The target was an ester cyclase from a Rubrobacteraceae bacterium: MSEENKAMVRRMVEGINAGNVEGTVDELFAPRAARRVKRLFAEFYAAFPDWREEIVELVAEGNTVAGRFRCSGTHRGEFLGEAPTGKRMEVEEVFFLRAEGGRFVDFWALEDSLGRLRQLGLVPSRSGRSKEADPA

The starting binder was a nanobody, numbered sequentially along its chain: QVQLQESGGGLVQAGGSLRLSCAASGSSQPIIGMGWYRQAPGKLRELVAAINIDGYTYYADSVKGRFTISRDNAKNTVYLQMNSLKAEDTAVYYCNAQTVESGGLKNYWGQGTQVTVSS

Co-folded model of the target and the binder:
């Protein structure tokens, strides 16, 4: 059960990294969750055509598997209304996935969006703005 | 619209080899991944192998170690080298390409090429 759910996540990452999101997601996700995952990755692939996921850590309990992932890509398409910068990004994200009947039926995800924007130069650097001696 | 043209199928004896190729044309959008599916009579279509623009690959467990996918990005062409073929590999093989277009991910399919492995 838990090892099967982890194996499903590894298959998901392999298929996504090979640029086959639709087939991989349709195999591993129930229809409603599949539509949500596909929409999510369409947004990322639009901005980062070389998007890559790397598993950092997987844990599983019961019918839940949680993963910490490192994702990377080059900003070559429009992202959040911003023209491509050509810069690379590498940030972490977390997914919690719930399995029923050998398929993922739901998920929750969180990503380091601010870190990504900083790496792309689309927001001010935090360290460059925290000058106490110059509250000036 | 992406158009896919497969070639290289045919009849081969078990233990033999075939090389499939698939050329993509007509795309104004980047192809983020290409791959091969297969469908045997009475079975569901299954993903066999896929490759992205950077060369990262995926293989179904049933073909690992026997099949190799490769891609020529300049020609928008993928190849599937199939070695040590078994009767179970008999199927119609379909080329697939994914793009990112307005409204999401888009799949394109070839017409299919028959691979028949005789014992």
């Amino acid at each position: 059960m838990s090892e099967e759910n982890k194996a499903m996540v590894r298959r998901m990452v392999e298929g996504i990294n090979a640029g086959n999101v639709e087939g991989t997601v349709d195999e591993l996700f129930a229809p409603r969750a599949a539509r949500r995952v596909k929409r999510l990755f369409a947004e990322f692939y639009a901005a980062f055509p070389d998007w890559r996921e790397e598993i950092v850590e997987l844990v599983a309990e019961g019918n839940t598997v949680a993963g910490r992932f490192r994702c990377s890509g080059t900003h070559r398409g429009e992202f959040l209304g911003e023209a491509p910068t050509g810069k690379r990004m590498e940030v972490e994200e977390v997914f919690f996935l719930r399995a029923e009947g050998g398929r993922f039926v739901d998920f929750w995800a969180l990503e380091d969006s601010l870190g990504r924007l900083r790496q792309l130069g689309l927001v001010p650097s935090r360290s460059g703005r925290s000058k106490e001696a110059d509250p000036a | 619209q992406v158009q896919l043209q497969e070639s290289g199928g045919g009849l081969v004896q078990a233990g033999g080899s075939l090389r499939l190729s698939c050329a993509a044309s007509g795309s104004s959008q980047p192809i983020i991944g290409m791959g091969w599916y297969r469908q045997a009579p009475g079975k569901l279509r299954e993903l066999v192998a896929a490759i992205n623009i950077d060369g990262y690959t995926y293989y179904a467990d049933s073909v690992k170690g026997r099949f190799t996918i490769s891609r020529d990005n300049a020609k928008n062409t993928v190849y599937l080298q199939m070695n040590s073929l078994k009767a179970e590999d008999t199927a119609v093989y379909y080329c697939n390409a994914q793009t990112v277009e307005s409204g999401g991910l888009k799949n394109y399919w070839g017409q299919g090429t028959q691979v028949t492995v005789s014992s």

All structures and binding effects described here came from computation rather than measurement.

The first round introduced A50K in the binder's CDR2, where alanine only grazed target A18 and N20. With this mutation, the binder was expected to bind far less tightly. No reliable pose emerged, possibly because a long, charged side chain could not fit so close to the target.

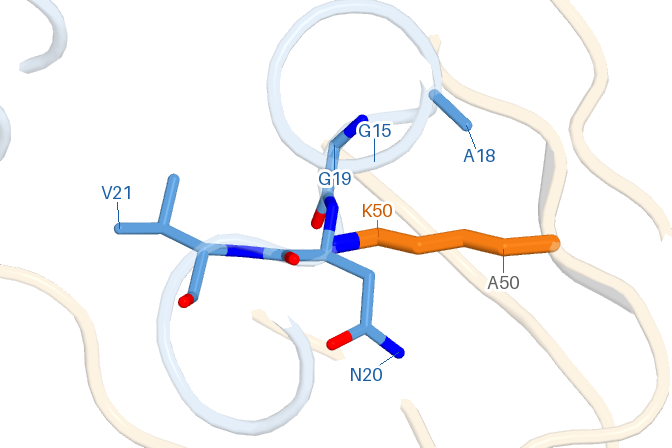
A50K overlaid on the template's pose, with the old side chain in gray, the new one in orange and target G15, A18, G19, N20 and V21 in blue. In every panel, a dashed line is a polar contact in that particular model; only those that persist from model to model count as bonds in the text.

Next came I51V, at a neighboring residue in marginal contact with target A18. In the model, it appeared to leave the binder about as good at binding as before. Valine kept the same faint contact, suggesting that the missing methyl group mattered little, and the starting design remained the template.

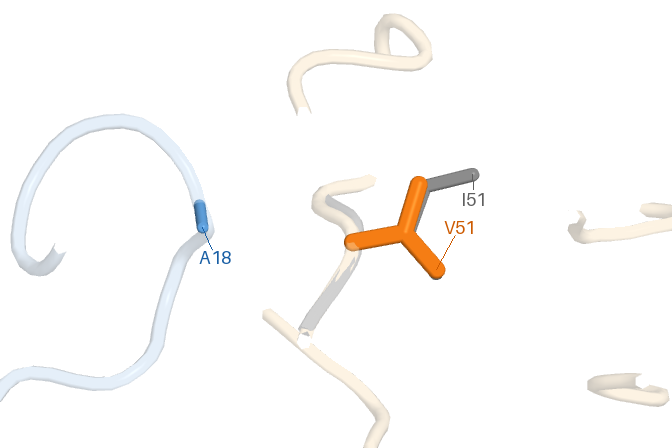
I51V beside target A18.

The third round combined I32L+I51F+I53P+Y56H. Binder I32 had rested on target Y45, I51 had brushed A18, I53 had lain against P49, and Y56 had met target N17 and R52. Were these mutations made, binding would probably be severely compromised. The variant could not be placed with confidence. Proline may have distorted CDR2, although no single mutation could be blamed.

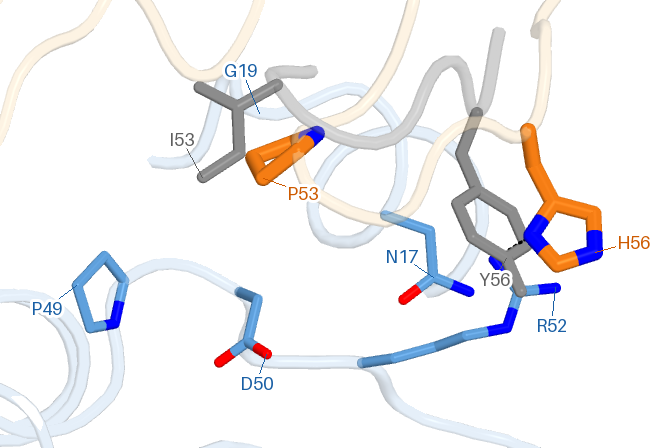
Y56H and I53P with target N17, G19, P49, D50 and R52.

A50R again replaced the alanine lying just within reach of target A18 and N20. Its predicted effect was to weaken binding greatly. As with lysine, no dependable complex was obtained, consistent with a site that had little room for a long cation.

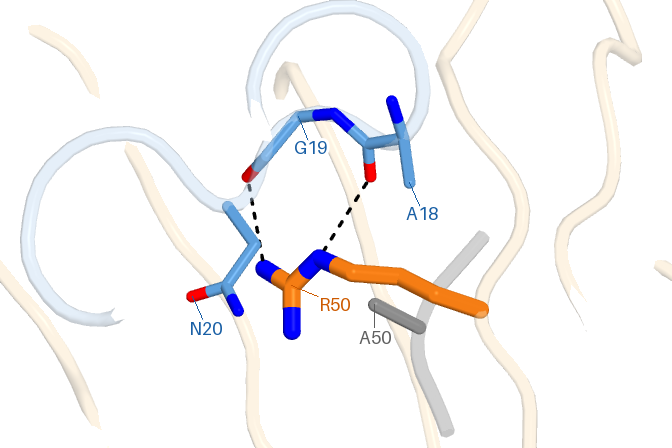
A50R near target A18, G19 and N20.

In CDR3, V100R replaced a valine seated against Y45 and A46 on a target helix. With arginine there, the binder was expected to hold much less tightly. Its position on the target became uncertain, perhaps because a compact nonpolar contact had been exchanged for a bulky charge that was costly to bury.

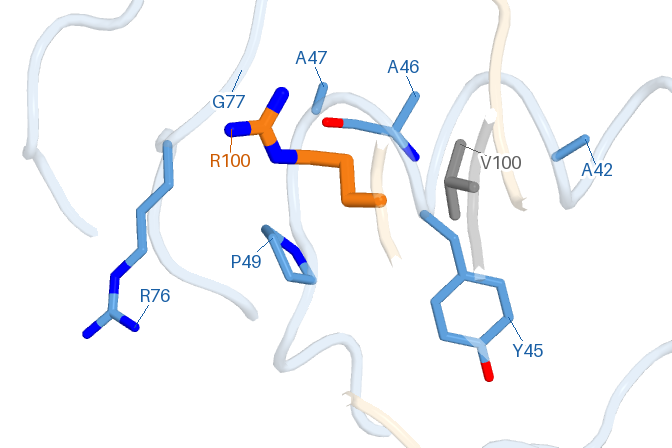
V100R among target residues including A42, Y45, A46 and P49.

The sixth round made L105F, at a CDR3 leucine that contacted target V21, E22 and A42. In the model, this left the binder far better at binding. Phenylalanine retained those partners and also reached target K38, F41 and Y45, so the larger ring probably filled the space between the helices more completely. Elsewhere, binder Q98 gained a hydrogen bond to the backbone of target E22 but stopped packing against N20, and binder N107 lost its packing against E22. This variant became the template.

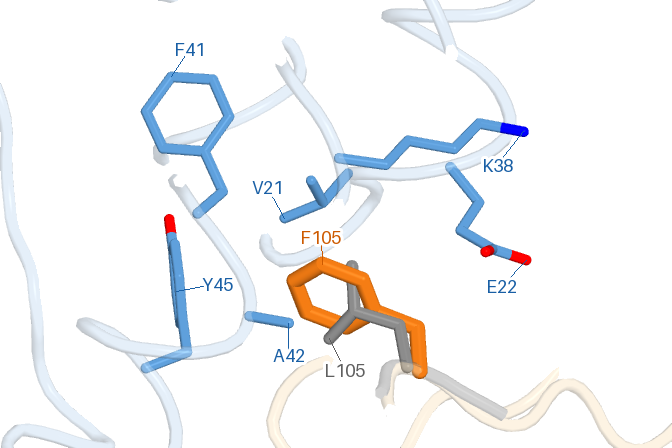
L105F with target V21, E22, K38, F41, A42 and Y45.

The new template then received D54V+Y56G+Y58F+F105L. Binder D54 had skimmed target D50, Y56 had leaned on target R52, Y58 had covered E14 and G15, and F105 had occupied the site between the helices. Binding would probably suffer badly under this combination, for which no credible pose was found. Reverting to leucine presumably contributed, but the starting design had docked with that residue, which implicated the CDR2 mutations as well.

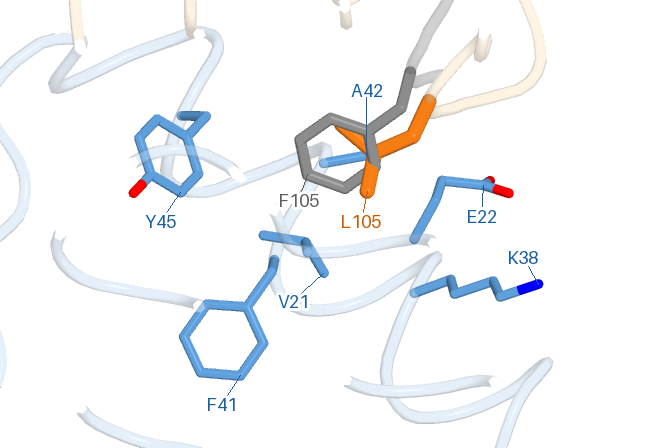
F105L with target V21, E22, K38, F41, A42 and Y45.

F105Y added a hydroxyl to the ring that lay among target V21, E22, K38, F41, A42 and Y45. The computed effect was a large weakening of binding. Tyrosine formed hydrogen bonds to the backbone of target K38 and A42 but no longer packed against F41 or Y45. Binder Q98 also lost its hold on target E22, while binder Y56 gained contact with N17. The new polar bonds apparently did not repay the lost aromatic packing.

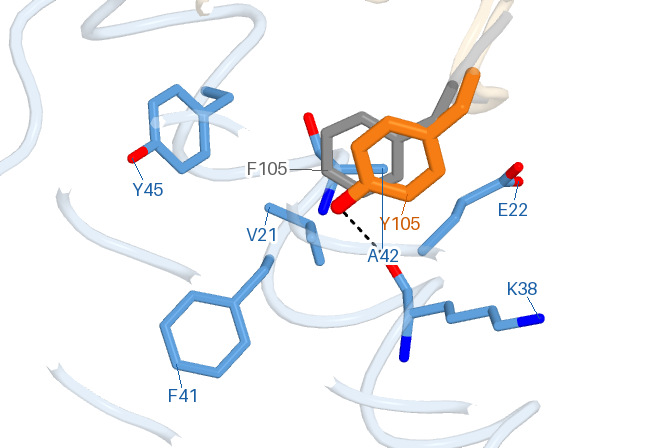
F105Y with target V21, E22, K38, F41, A42 and Y45.

The ninth round tested N52T. This CDR2 asparagine had nestled against target N17 and A18, hydrogen bonding to the backbone of N17 and pairing its own backbone with that of A18. With threonine, much looser binding was expected. No pose could be trusted, and the shorter, branched side chain may have been unable to preserve that bonding geometry.

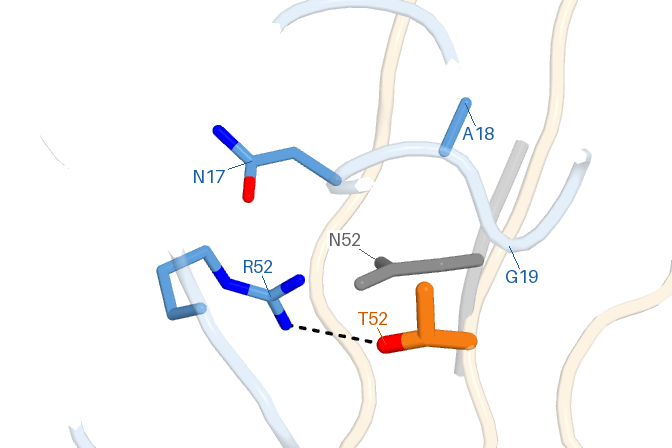
Binder N52T with target N17, A18, G19 and R52.

A50G+Y56D+Y58K+F105M altered the binder's alanine near target A18 and N20, its tyrosines on target R52 and on E14 and G15, and its phenylalanine between the helices. The modelled binder appeared far worse at binding and had no well-defined placement. Although the new charges looked complementary to target R52 and E14, any attraction may have been outweighed by removing three aromatic rings at once.

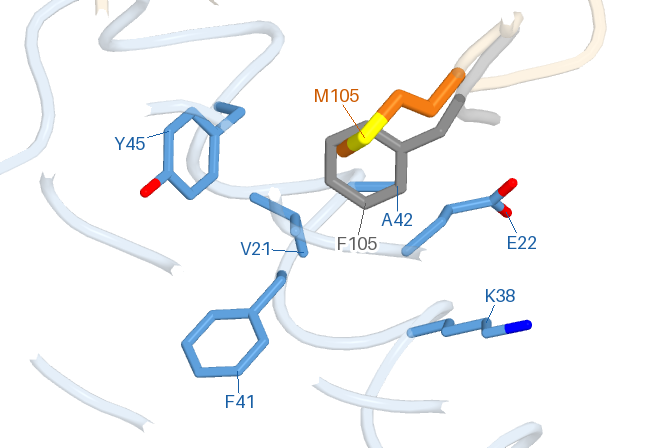
F105M overlaid on the template's pose, with target V21, E22, K38, F41, A42 and Y45.

In CDR1, I32E replaced the isoleucine that rested on target Y45. If it were made, binding would probably be greatly impaired. Glutamate contacted target P49 instead, suggesting that a carboxylate was a poor substitute for a hydrophobic side chain against the tyrosine ring.

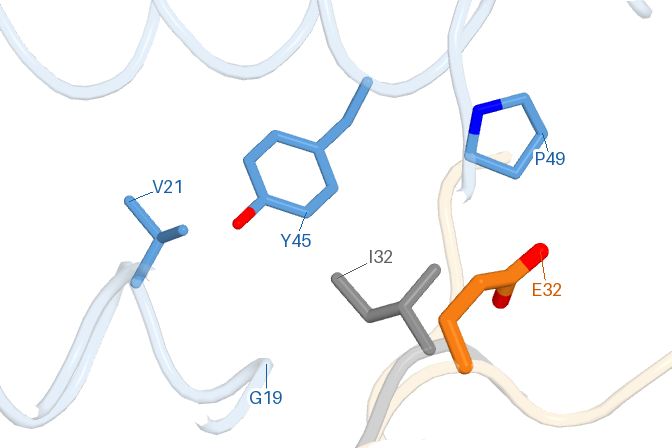
I32E with target G19, V21, Y45 and P49.

N52L revisited the binder asparagine bonded to the backbone of target N17 and A18. Its predicted effect was to weaken binding sharply, and no convincing complex resulted. Leucine resembles asparagine in size but lacks its amide, so this result, together with that for threonine, pointed to a need for a precisely placed hydrogen-bonding group.

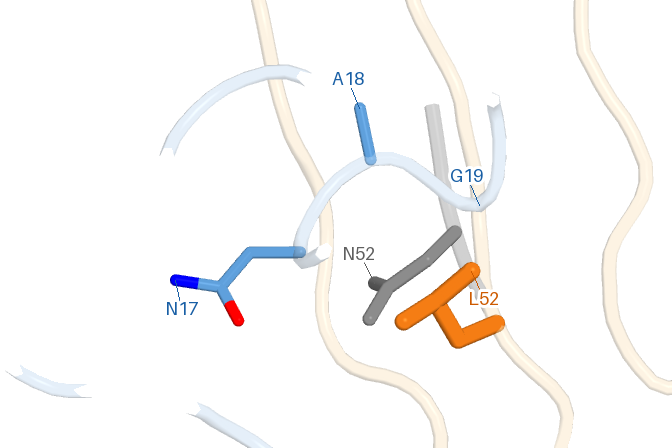
N52L with target N17, A18 and G19.

The thirteenth round applied I32V+G33Y+A50K+Y56H. Binder I32 and Y56 had contacted target Y45 and R52, respectively, while G33 had lightly touched target A18 and G19, and A50 had grazed A18 and N20. With these mutations, the binder was expected to bind far more weakly, and its pose was unresolved. A50K had been damaging alone and might have sufficed, leaving the effects of the others unknown.

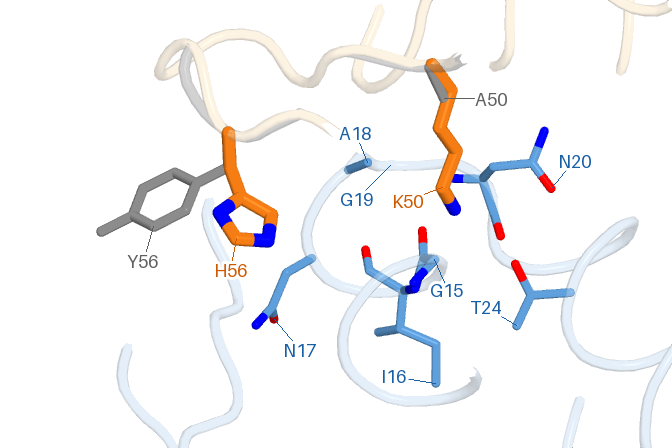
Y56H and A50K overlaid on the template's pose, with target residues including N17, A18, G19 and N20.

Y58Q exchanged the CDR2 tyrosine lying over target E14 and G15 for glutamine. In the model, this appeared to leave the binder better at binding. Glutamine kept both contacts and added hydrogen bonds to target N20 and T24, probably because its flexible amide could reach partners that the rigid ring could not. Binder P30, I32 and Y56 gained packing against target P49, G19 and N17, respectively, while framework L47 lost its packing against N20. Y58Q joined L105F in the template.

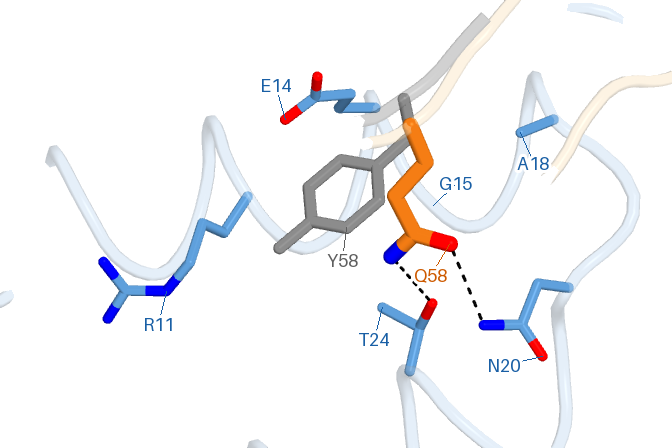
Y58Q with target R11, E14, G15, A18, N20 and T24.

The following round made I53R+Q98N+G103K+N107Q. Binder I53 and G103 had no persistent partners in this template, Q98 had packed against target E22 and bonded to the backbone of V21 and E22, and N107 had hydrogen bonded to E22. Binding would probably be improved by this set. Afterward, binder R53 still lacked a stable partner, N98 only brushed target G19, N20 and E22, K103 grazed A42, and Q107 lay against E22. Binder V100 gained contact with target A42, and P30 lost P49. With hydrogen bonds lost, the contacts did not readily explain the gain, and no mutation could be credited individually. All four were carried into the template.

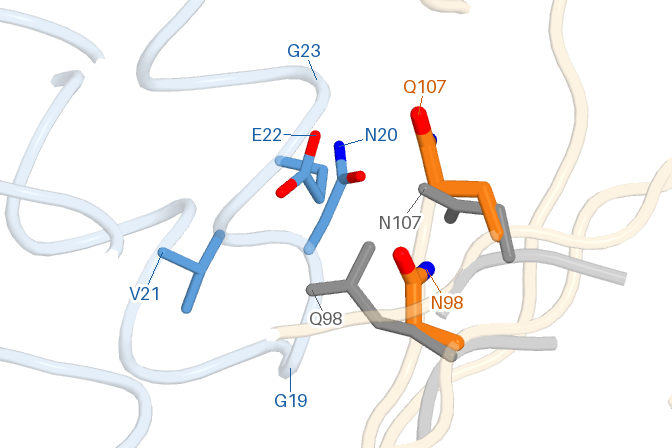
Q98N and N107Q with target G19, N20, V21, E22 and G23.

I32V+G33R+D54E+Q107L changed the isoleucine on target G19 and Y45, the glycine close to A18 and G19, the aspartate skimming target D50, and the glutamine on E22. Together they were predicted to weaken binding greatly. No reliable arrangement was found. Arginine in place of glycine may have crowded the target, as tyrosine might have earlier, but neither was tested alone.

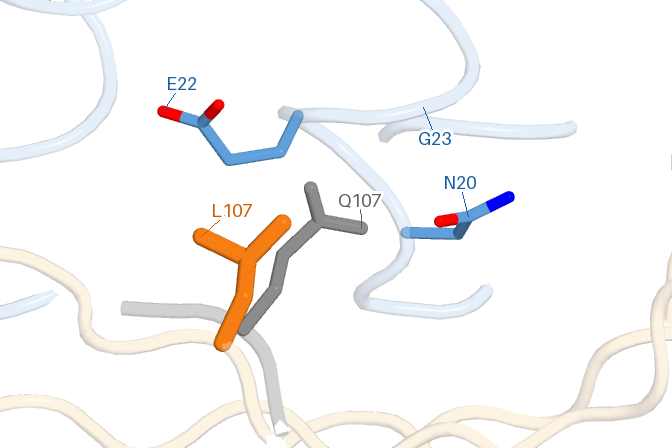
Q107L overlaid on the template's pose, with target N20, E22 and G23.

D54Q neutralized the binder aspartate that faintly touched target D50. With this mutation, the binder was expected to bind about as tightly as before. Glutamine packed against D50, yet the unchanged outcome suggested that repulsion between the two acids had been minor. The template was retained.

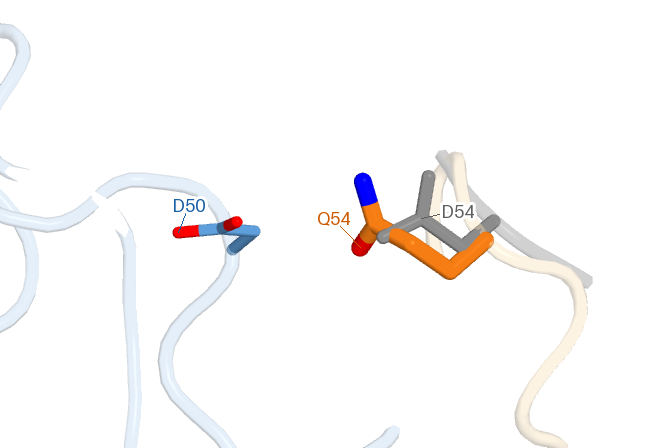
D54Q beside target D50.

The eighteenth round introduced Y56F+T57L+Y59F+S102Q. Binder Y56 had contacted target N17 and R52, with a hydrogen bond to the latter. The others had made only glancing contacts: T57 with target E14 and A18, Y59 with E14, and S102 with A42, E43 and A46. In the model, the binder appeared essentially no better or worse. Binder F56 kept the packing without the hydrogen bond, L57 and F59 remained peripheral, and Q102 reached target E78 and bonded to its backbone. The changes may have been individually small or may have offset one another, and none was kept.

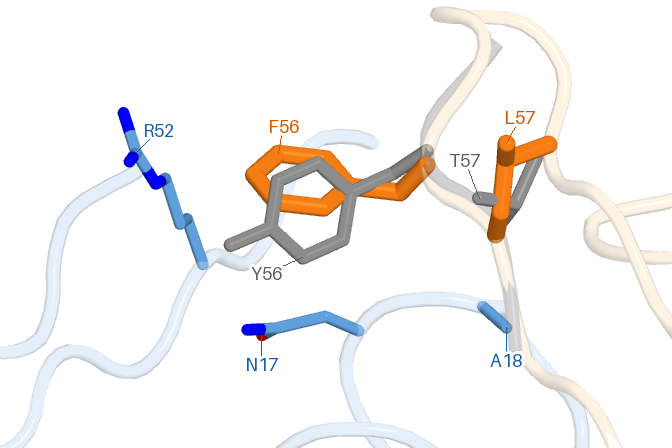
Y56F and T57L with target N17, A18 and R52.

The best design, which had a confidently modelled interface and was predicted to bind far better than the start, carried I53R+Y58Q+Q98N+G103K+L105F+N107Q: QVQLQESGGGLVQAGGSLRLSCAASGSSQPIIGMGWYRQAPGKLRELVAAINRDGYTQYADSVKGRFTISRDNAKNTVYLQMNSLKAEDTAVYYCNANTVESKGFKQYWGQGTQVTVSS

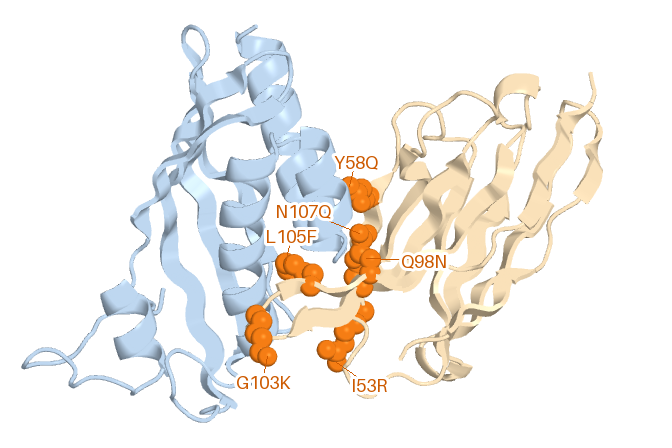
The final complex, with the target in pale blue, the binder in pale orange and side chains differing from the start as orange spheres.

Overall, the predictions favored a binder that combined nonpolar packing against the target helix bearing F41, A42 and Y45 with hydrogen bonds around target N17 to T24. In the nonpolar part, binder position 105 was best served by phenylalanine, which outperformed both leucine and tyrosine, supported by the hydrophobic I32 and V100. In the polar part, the predictions favored amides: asparagine at binder position 52 for the target backbone, and glutamine at 58 for target N20 and T24. The final interface also included a hydrogen bond from framework Y37 to target N20, an aromatic ring at binder position 56 against target N17 and R52, and binder Q107 against E22, although none of these was probed in isolation.

The predictions disfavored long cations at binder positions 50 and 100, glutamate at 32, a ring hydroxyl at 105 and loss of the amide at 52. Where the binder approached target A18 to N20, they favored keeping side chains small, with alanine at 50 and, less certainly, glycine at 33.